The target was a GFA family protein from Rhizobium.

Target sequence: MDDKSENSATRRLRGGCMCGAMTYEVADRFLYAINCHCSKCRRTTGSAFKPIAGVAPEDFSITTGKHRLFRHGDPDGIHDLHCQTCGALVYSWIAENGTVKVHVPMGTLIDPPSMKPSMHIFVASKAPWYEILDDLPQFDGFPT

Starting minibinder sequence: LEEILEALKASGADYEAAQELIEYLAREGRISEPEARELKRELARYIFGILFGNSKLLRRYHQ

Predicted structure:
């Protein structure tokens, strides 16, 4: 029997929806973590911004409730996956030019990730009732 | 400043490690606070560009 710590270089993080009907597991090796203030991200989360962690699809797997998801958006492009039961946004699927990325709203993580958000984007659309108090780089739209 | 940025890019370090190094250099007085902010901003641009480039879908989605 292999020692789990000896055979794993990367910690696995649990996450899921509000009600527990939908859970996932993700490798703790996110490609990026970004706070997006665009109006769509605010409205889809009901929050001042969406803390987005991007990960390769092979590092993300649904552990419970795979067939109980509600999809919103373009099935061949960008779409959001919500728990059918509680409505929580659990992850997004971004397919473009033969590649895929998974975006995890960081608030759905149960286990803390090693990576923290590194920037704010679409600050031109920031909620007027919210004040950014950290020193992270801010961009009005996409970084250019 | 450009030499520091190129070294950070070349190291292959993730953003967290590079950010910690920038903060260390600022604490030691080897770069100023404005220089540290500019390095963090340029590093953020570089990381984002590598990972997504000019994604048309993400740009359209967020507009």
């Amino acid at each position: 029997m292999d020692d789990k710590s000896e055979n794993s270089a990367t910690r696995r993080l649990r996450g899921g929806c509000m009600c527990g009907a939908m859970t996932y597991e993700v490798a703790d090796r996110f490609l990026y973590a970004i706070n997006c203030h665009c109006s769509k991200c605010r409205r889809t989360t009901g929050s001042a911004f969406k803390p987005i962690a991007g990960v390769a699809p092979e590092d993300f797997s649904i552990t419970t409730g795979k067939h109980r998801l509600f999809r919103h958006g373009d099935p061949d492009g960008i779409h959001d996956l919500h728990c059918q039961t509680c409505g929580a946004l659990v992850y997004s699927w971004i397919a473009e030019n033969g590649t895929v990325k998974v975006h995890v709203p960081m608030g759905t993580l149960i286990d803390p990730p090693s990576m923290k958000p590194s920037m704010h984007i679409f600050v031109a659309s920031k909620a007027p009732w919210y004040e950014i108090l950290d020193d992270l780089p801010q961009f009005d739209g996409f970084p250019t | 400043l450009e030499e520091i940025l190129e070294a950070l890019k070349a190291s292959g370090a993730d953003y967290e490690a590079a950010q910690e190094l920038i903060e260390y250099l600022a604490r030691e007085g080897r770069i100023s606070e404005p220089e540290a902010r500019e390095l963090k901003r340029e590093l953020a641009r570089y990381i984002f560009g590598i990972l997504f480039g000019n994604s048309k879908l993400l740009r359209r989605y967020h507009q």

All structures and binding outcomes here are predictions from modeled complexes, not measurements.

With L57V, the binder was predicted to bind better, and this variant became the baseline. In helix 4, valine kept leucine's contacts with target G77, I78 and E96, including a backbone hydrogen bond to E96. The shorter side chain evidently sufficed, though the contacts did not explain the gain.

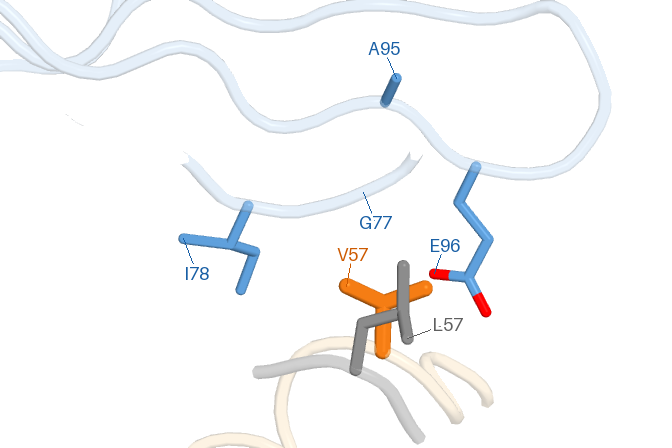
Binder mutation L57V beside target G77, I78 and E96, with the old side chain gray, the new one orange and target residues blue. Only one of the repeated predictions is pictured each time, with dashes for its possible hydrogen bonds; the text follows the consensus of the predictions, so the two can differ.

The predicted effect of E20R, S55G and L58M was to weaken binding, so the baseline stayed. Position 20 lay away from the interface. Glycine removed the loop serine's hydrogen bond to target E96, while M58 traded target I78 for I94 and H103 and gained a backbone hydrogen bond to E96. No single cause could be assigned.

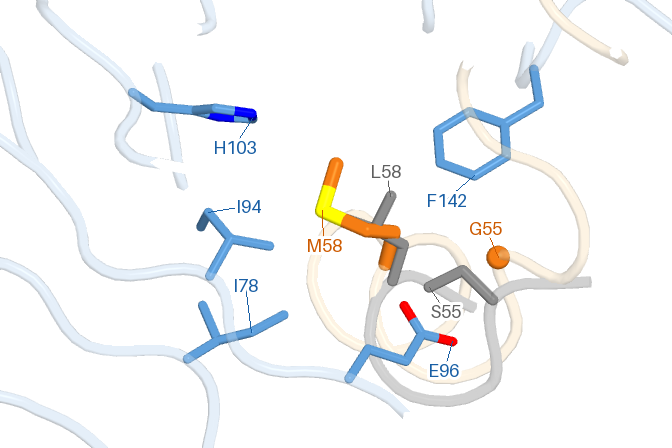
L58M and S55G near target I78, I94, E96 and H103.

The E33A, F48M and L51N variant was predicted to bind better and became the baseline. All lay in helix 3, with position 33 making no steady contact. M48 kept phenylalanine's contacts with target I34, F142 and P143 and added Y32 and M119, perhaps because a flexible chain fitted this hydrophobic surface better than a rigid ring. N51 stayed against target Y32 and gained a backbone hydrogen bond to K101.

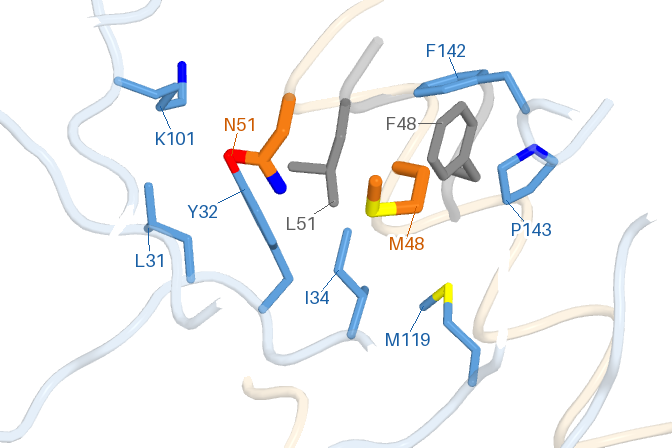
F48M and L51N near target Y32, I34, K101 and M119.

When R41I, R45Q and Y61L were made, predicted binding worsened, and they were dropped. Replacing the helix 3 arginines removed hydrogen bonds to the backbone of target Q138 and T144. In helix 4, L61 kept target I78 but no longer reached target K40. Any of these losses could have contributed.

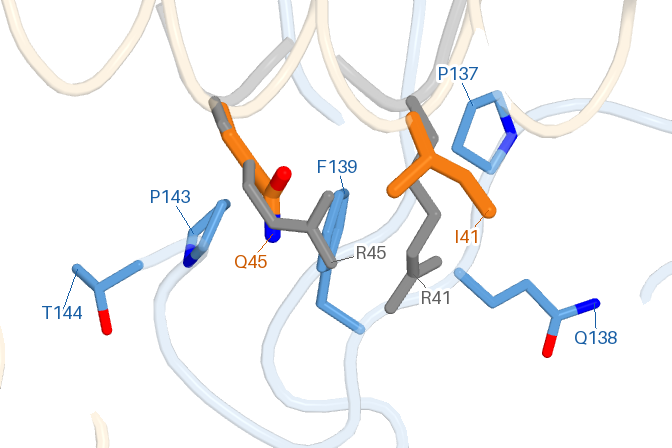
R41I and R45Q along target P137, Q138, F139 and T144.

N54S left predicted binding about the same and was not kept. Neither side chain at this loop position made steady contact with the target. Binder K56 and V57 lost their backbone hydrogen bonds to target E96, apparently at little cost.

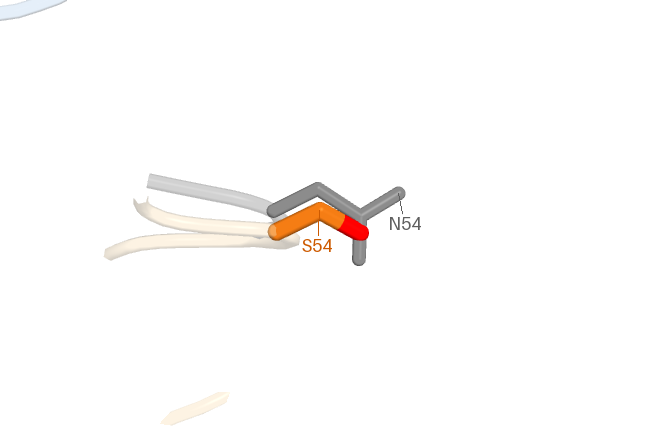
N54S, with no target residue close enough to be drawn.

The A13M, S55G and R59Q variant was also predicted to bind about as well as the baseline, which stood. Loop position 13 made no steady contact, and G55 again gave up the hydrogen bond to target E96. In helix 4, Q59 exchanged arginine's contact with target F142 for one with F122 and a hydrogen bond to the F142 backbone. Gains and losses may have balanced.

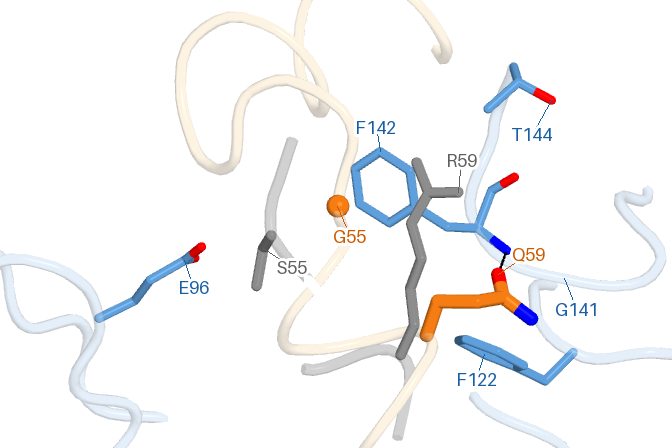
R59Q and S55G near target E96, F122 and F142.

With R37K, A44Y and L58M, predicted binding was far worse, and the set was discarded. The binder could not be placed reliably, so its new contacts were unknown. In the baseline, R37 had no steady partner, L58 touched target I78, and A44 in helix 3 sat against target M119 and F139. Tyrosine may have been too bulky for that space.

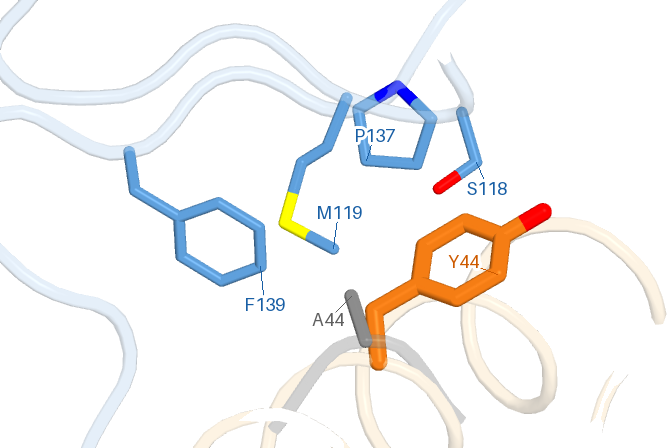
A44Y beside target S118, M119, P137 and F139.

Together, A44R, K56L, L58A and Q63E greatly weakened predicted binding and were rejected. Again the modeled complex was uncertain. Arginine would have brought bulk and charge against hydrophobic target M119 and F139, and alanine would have shortened the side chain facing I78. Binder K56 had bonded to target E96 only through its backbone, and the terminal Q63 had no steady contact.

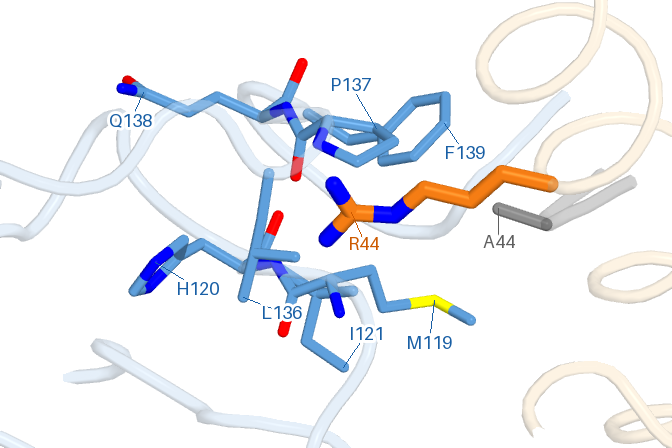
A44R near target M119, I121 and F139, with the variant overlaid on the earlier design's pose.

The E16N, K40R, A44W and F52H variant was predicted to bind far worse and was set aside, with no dependable binding position. In helix 2, E16 had hydrogen-bonded to target S114 and M115. In helix 3, binder K40 had touched target P137, and F52 had rested against Y32 and F142. Crowding by tryptophan at 44 was plausible, as was a poorer hydrophobic match for histidine at 52.

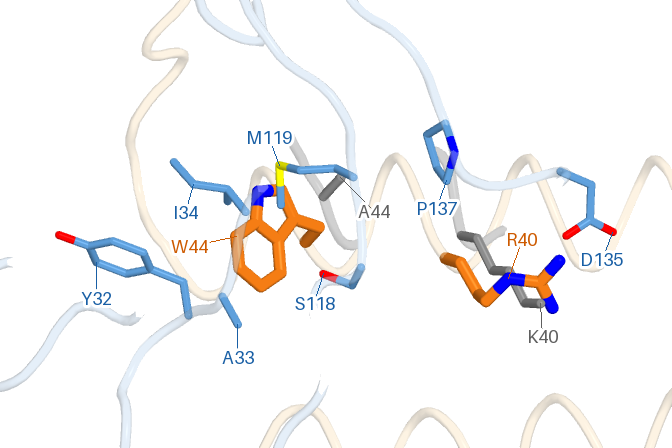
A44W and K40R near target M119, D135 and P137, with the variant overlaid on the earlier design's pose.

When A44M, M48F and Y61D were made, the prediction was far worse, and the baseline held. M44 added contacts with target S118 and P137, but F48 lost Y32, I34 and M119, so the larger residue at 44 may have displaced its neighbor. D61 formed a salt bridge with target K40, which did not rescue the combination.

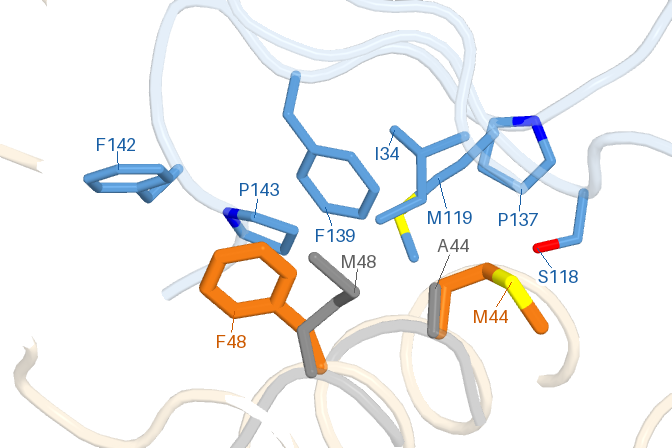
M48F and A44M near target I34, M119, F139 and F142.

The computed effect of R41K, M48F, N51L and V57F was much weaker binding, so none was kept. K41 and F57 preserved their predecessors' contacts. The return to F48 and L51, however, gave up methionine's reach to target Y32 and M119 and asparagine's contact with K101. This supported the M48 and N51 pair without isolating either.

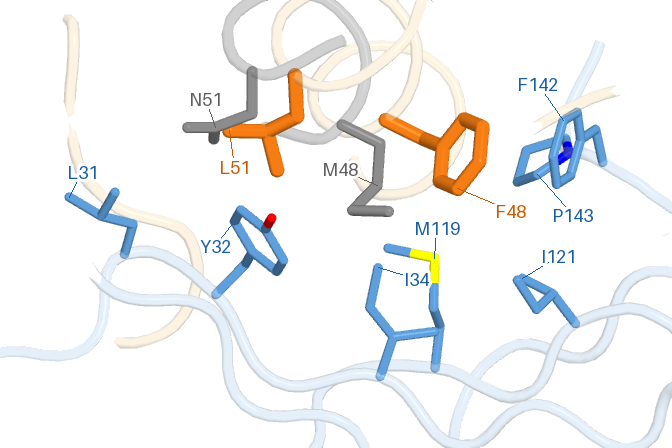
M48F and N51L near target Y32, I34, M119 and F142.

The Y15A, R41S and F52K variant was predicted to bind far worse and was discarded. No trustworthy complex emerged. In helix 2, Y15 had lain against target M115 and hydrogen-bonded to S118, roles that alanine could hardly fill. Serine was probably too short to replace R41 along target P137 to F139, and lysine put a charge where F52 had met aromatic Y32 and F142.

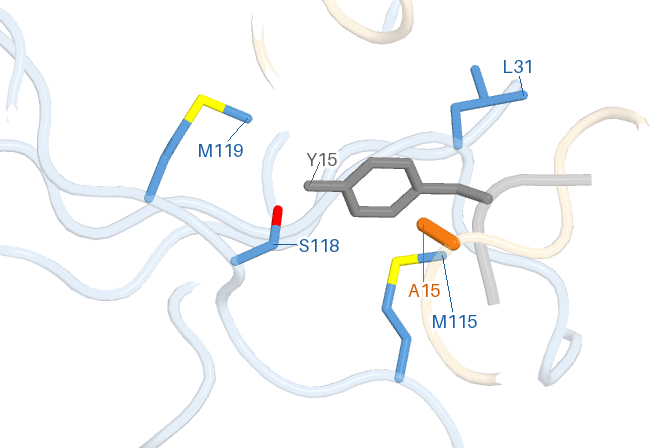
Y15A beside target M115, S118 and M119.

With E16L, K40A, L58M and R59Q, the binder was predicted to bind better, giving a new baseline. L16 lost glutamate's hydrogen bonds but stayed against target S114 and M115, a reasonable nonpolar partner for leucine. Its neighbor Y15 gained target Y32 and M119. A40 and Q59 kept contact with target P137 and F142, respectively, while M58 only grazed the surface around I78 and H103. Since L58M had also appeared in poorer variants, it could not be credited alone.

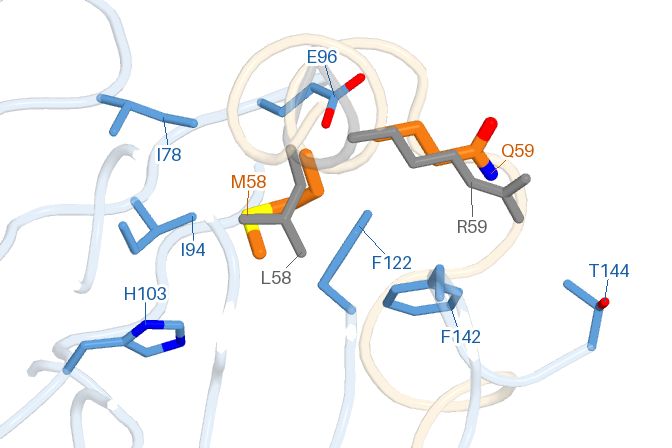
L58M and R59Q near target I78, H103 and F142.

Y15F, R45F, M58F and Y61A sharply weakened predicted binding and were dropped. Lacking the hydroxyl, F15 lost the hydrogen bond to target S118, along with contacts to Y32 and M119. A61 lost target K40, and F45 lost the hydrogen bond to T144. F58 made broader contact, including target H103 and I121, but this did not compensate for the set.

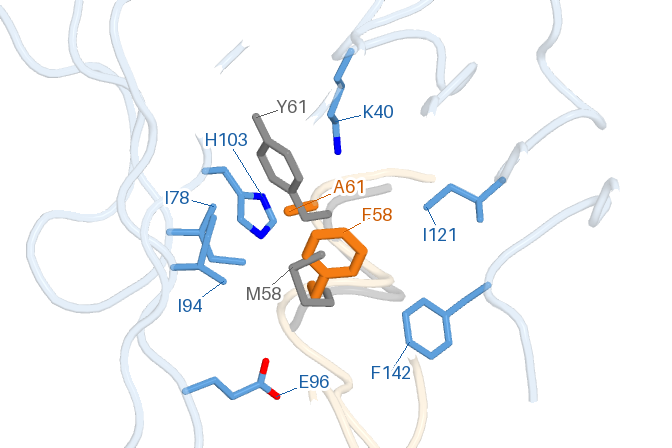
M58F and Y61A near target K40, I78, H103 and I121.

The A18L, R45K and S55G variant was predicted to bind better and became the baseline. L18 in helix 2 made no steady target contact. K45 lost the hydrogen bond to target T144 but lay along F139, P143 and T144, and binder R37 now touched target D135. G55 again gave up its bond to target E96. Those hydrogen bonds thus seemed dispensable, though the source of the gain was unclear.

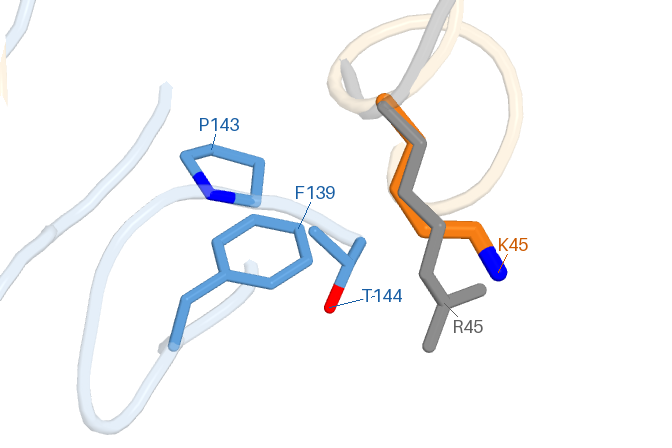
R45K beside target F139, P143 and T144.

When A44I was made alone, predicted binding worsened, and alanine was retained. Isoleucine added target P137 and P143 to the contacts with M119 and F139, while binder R37 lost target D135. As in every variant that enlarged position 44, the likely problem was room: extra bulk may have kept helix 3 from seating well.

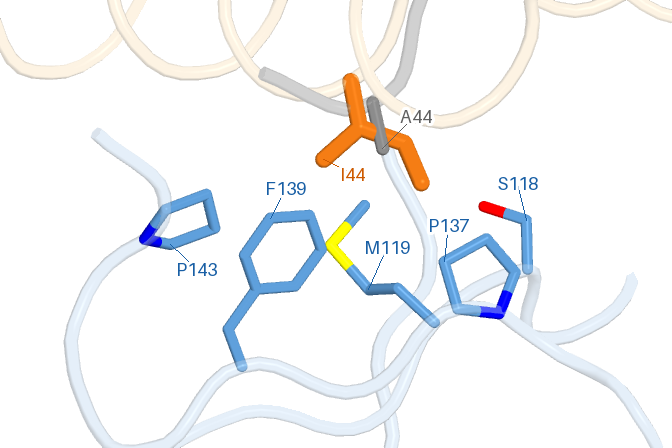
A44I beside target M119, P137, F139 and P143.

The predicted effect of L16F, Q19A and R37L was to weaken binding greatly, and they were rejected. F16 extended to target K116, A19 in helix 2 lost a faint contact with S118, and L37 moved from D135 to P137. Removing a positive charge near the acidic D135 may have hurt, but these modest contact changes did not explain so large a decline.

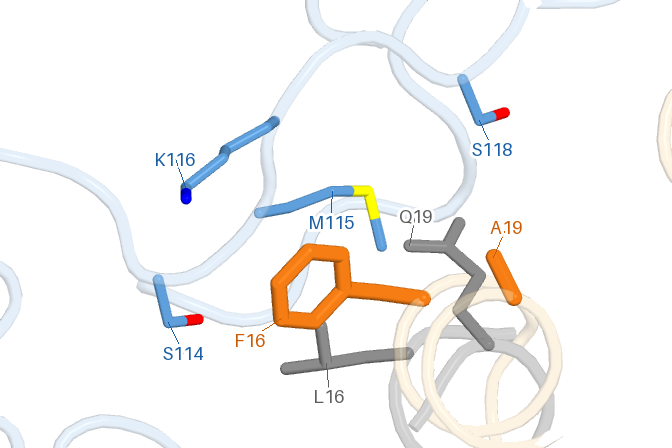
L16F and Q19A near target S114, M115, K116 and S118.

The L21A variant was predicted to bind about the same, so the baseline remained. This helix 2 position made no steady target contact with either side chain, consistent with the neutral result.

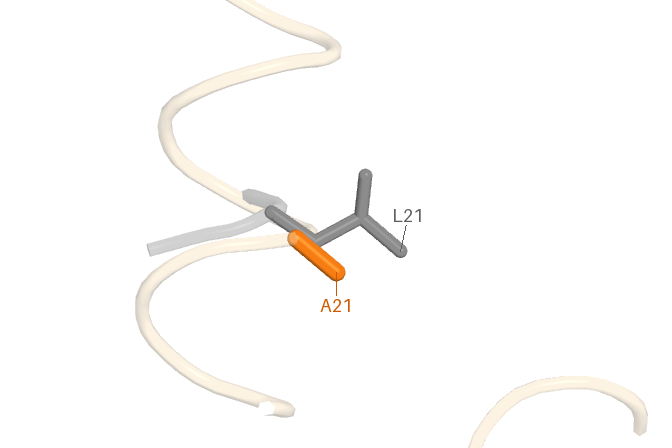
L21A, with no target residue close enough to be drawn.

The best design carried E16L, A18L, E33A, K40A, R45K, F48M, L51N, S55G, L57V, L58M and R59Q. It was predicted to bind far better than the starting binder, with a confidently modeled interface.

Final sequence: LEEILEALKASGADYLALQELIEYLAREGRISAPEARELARELAKYIMGINFGNGKVMQRYHQ

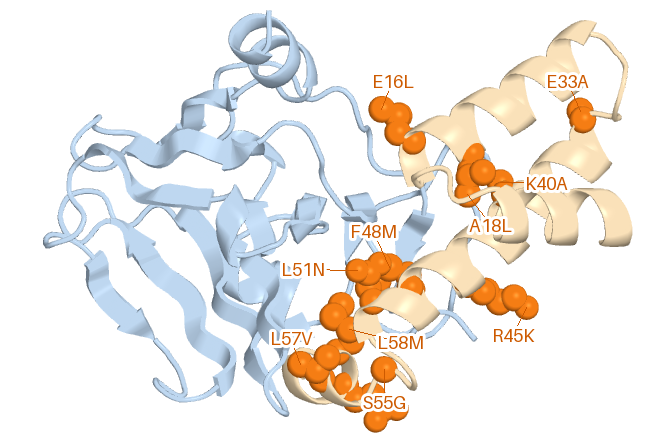
The final complex, with the target pale blue, the binder pale orange and side chains that differ from the start shown as orange spheres.

The predictions favored a close hydrophobic fit along binder helix 3: a small alanine at 44 against target M119 and F139, a flexible methionine at 48 reaching Y32, I34, M119 and F142, and phenylalanine at 52 against Y32 and F142. Around these, they favored asparagine at 51 beside target K101 and long, basic side chains at 37, 41 and 45, following the target loop from D135 to T144.

In helix 2, they favored tyrosine at 15, bonded to target S118, and leucine at 16 against M115. In helix 4, they favored valine at 57 and tyrosine at 61 beside target I78, with methionine accepted at 58. In the final model, binder R60 also formed a salt bridge with target E96.

The clearest thing to avoid was a larger residue at 44. Restoring phenylalanine at 48 or replacing Y15, R41, F52 or Y61 also always accompanied poorer predictions, though only in combination with other mutations. Additional contacts alone did not ensure better predicted binding.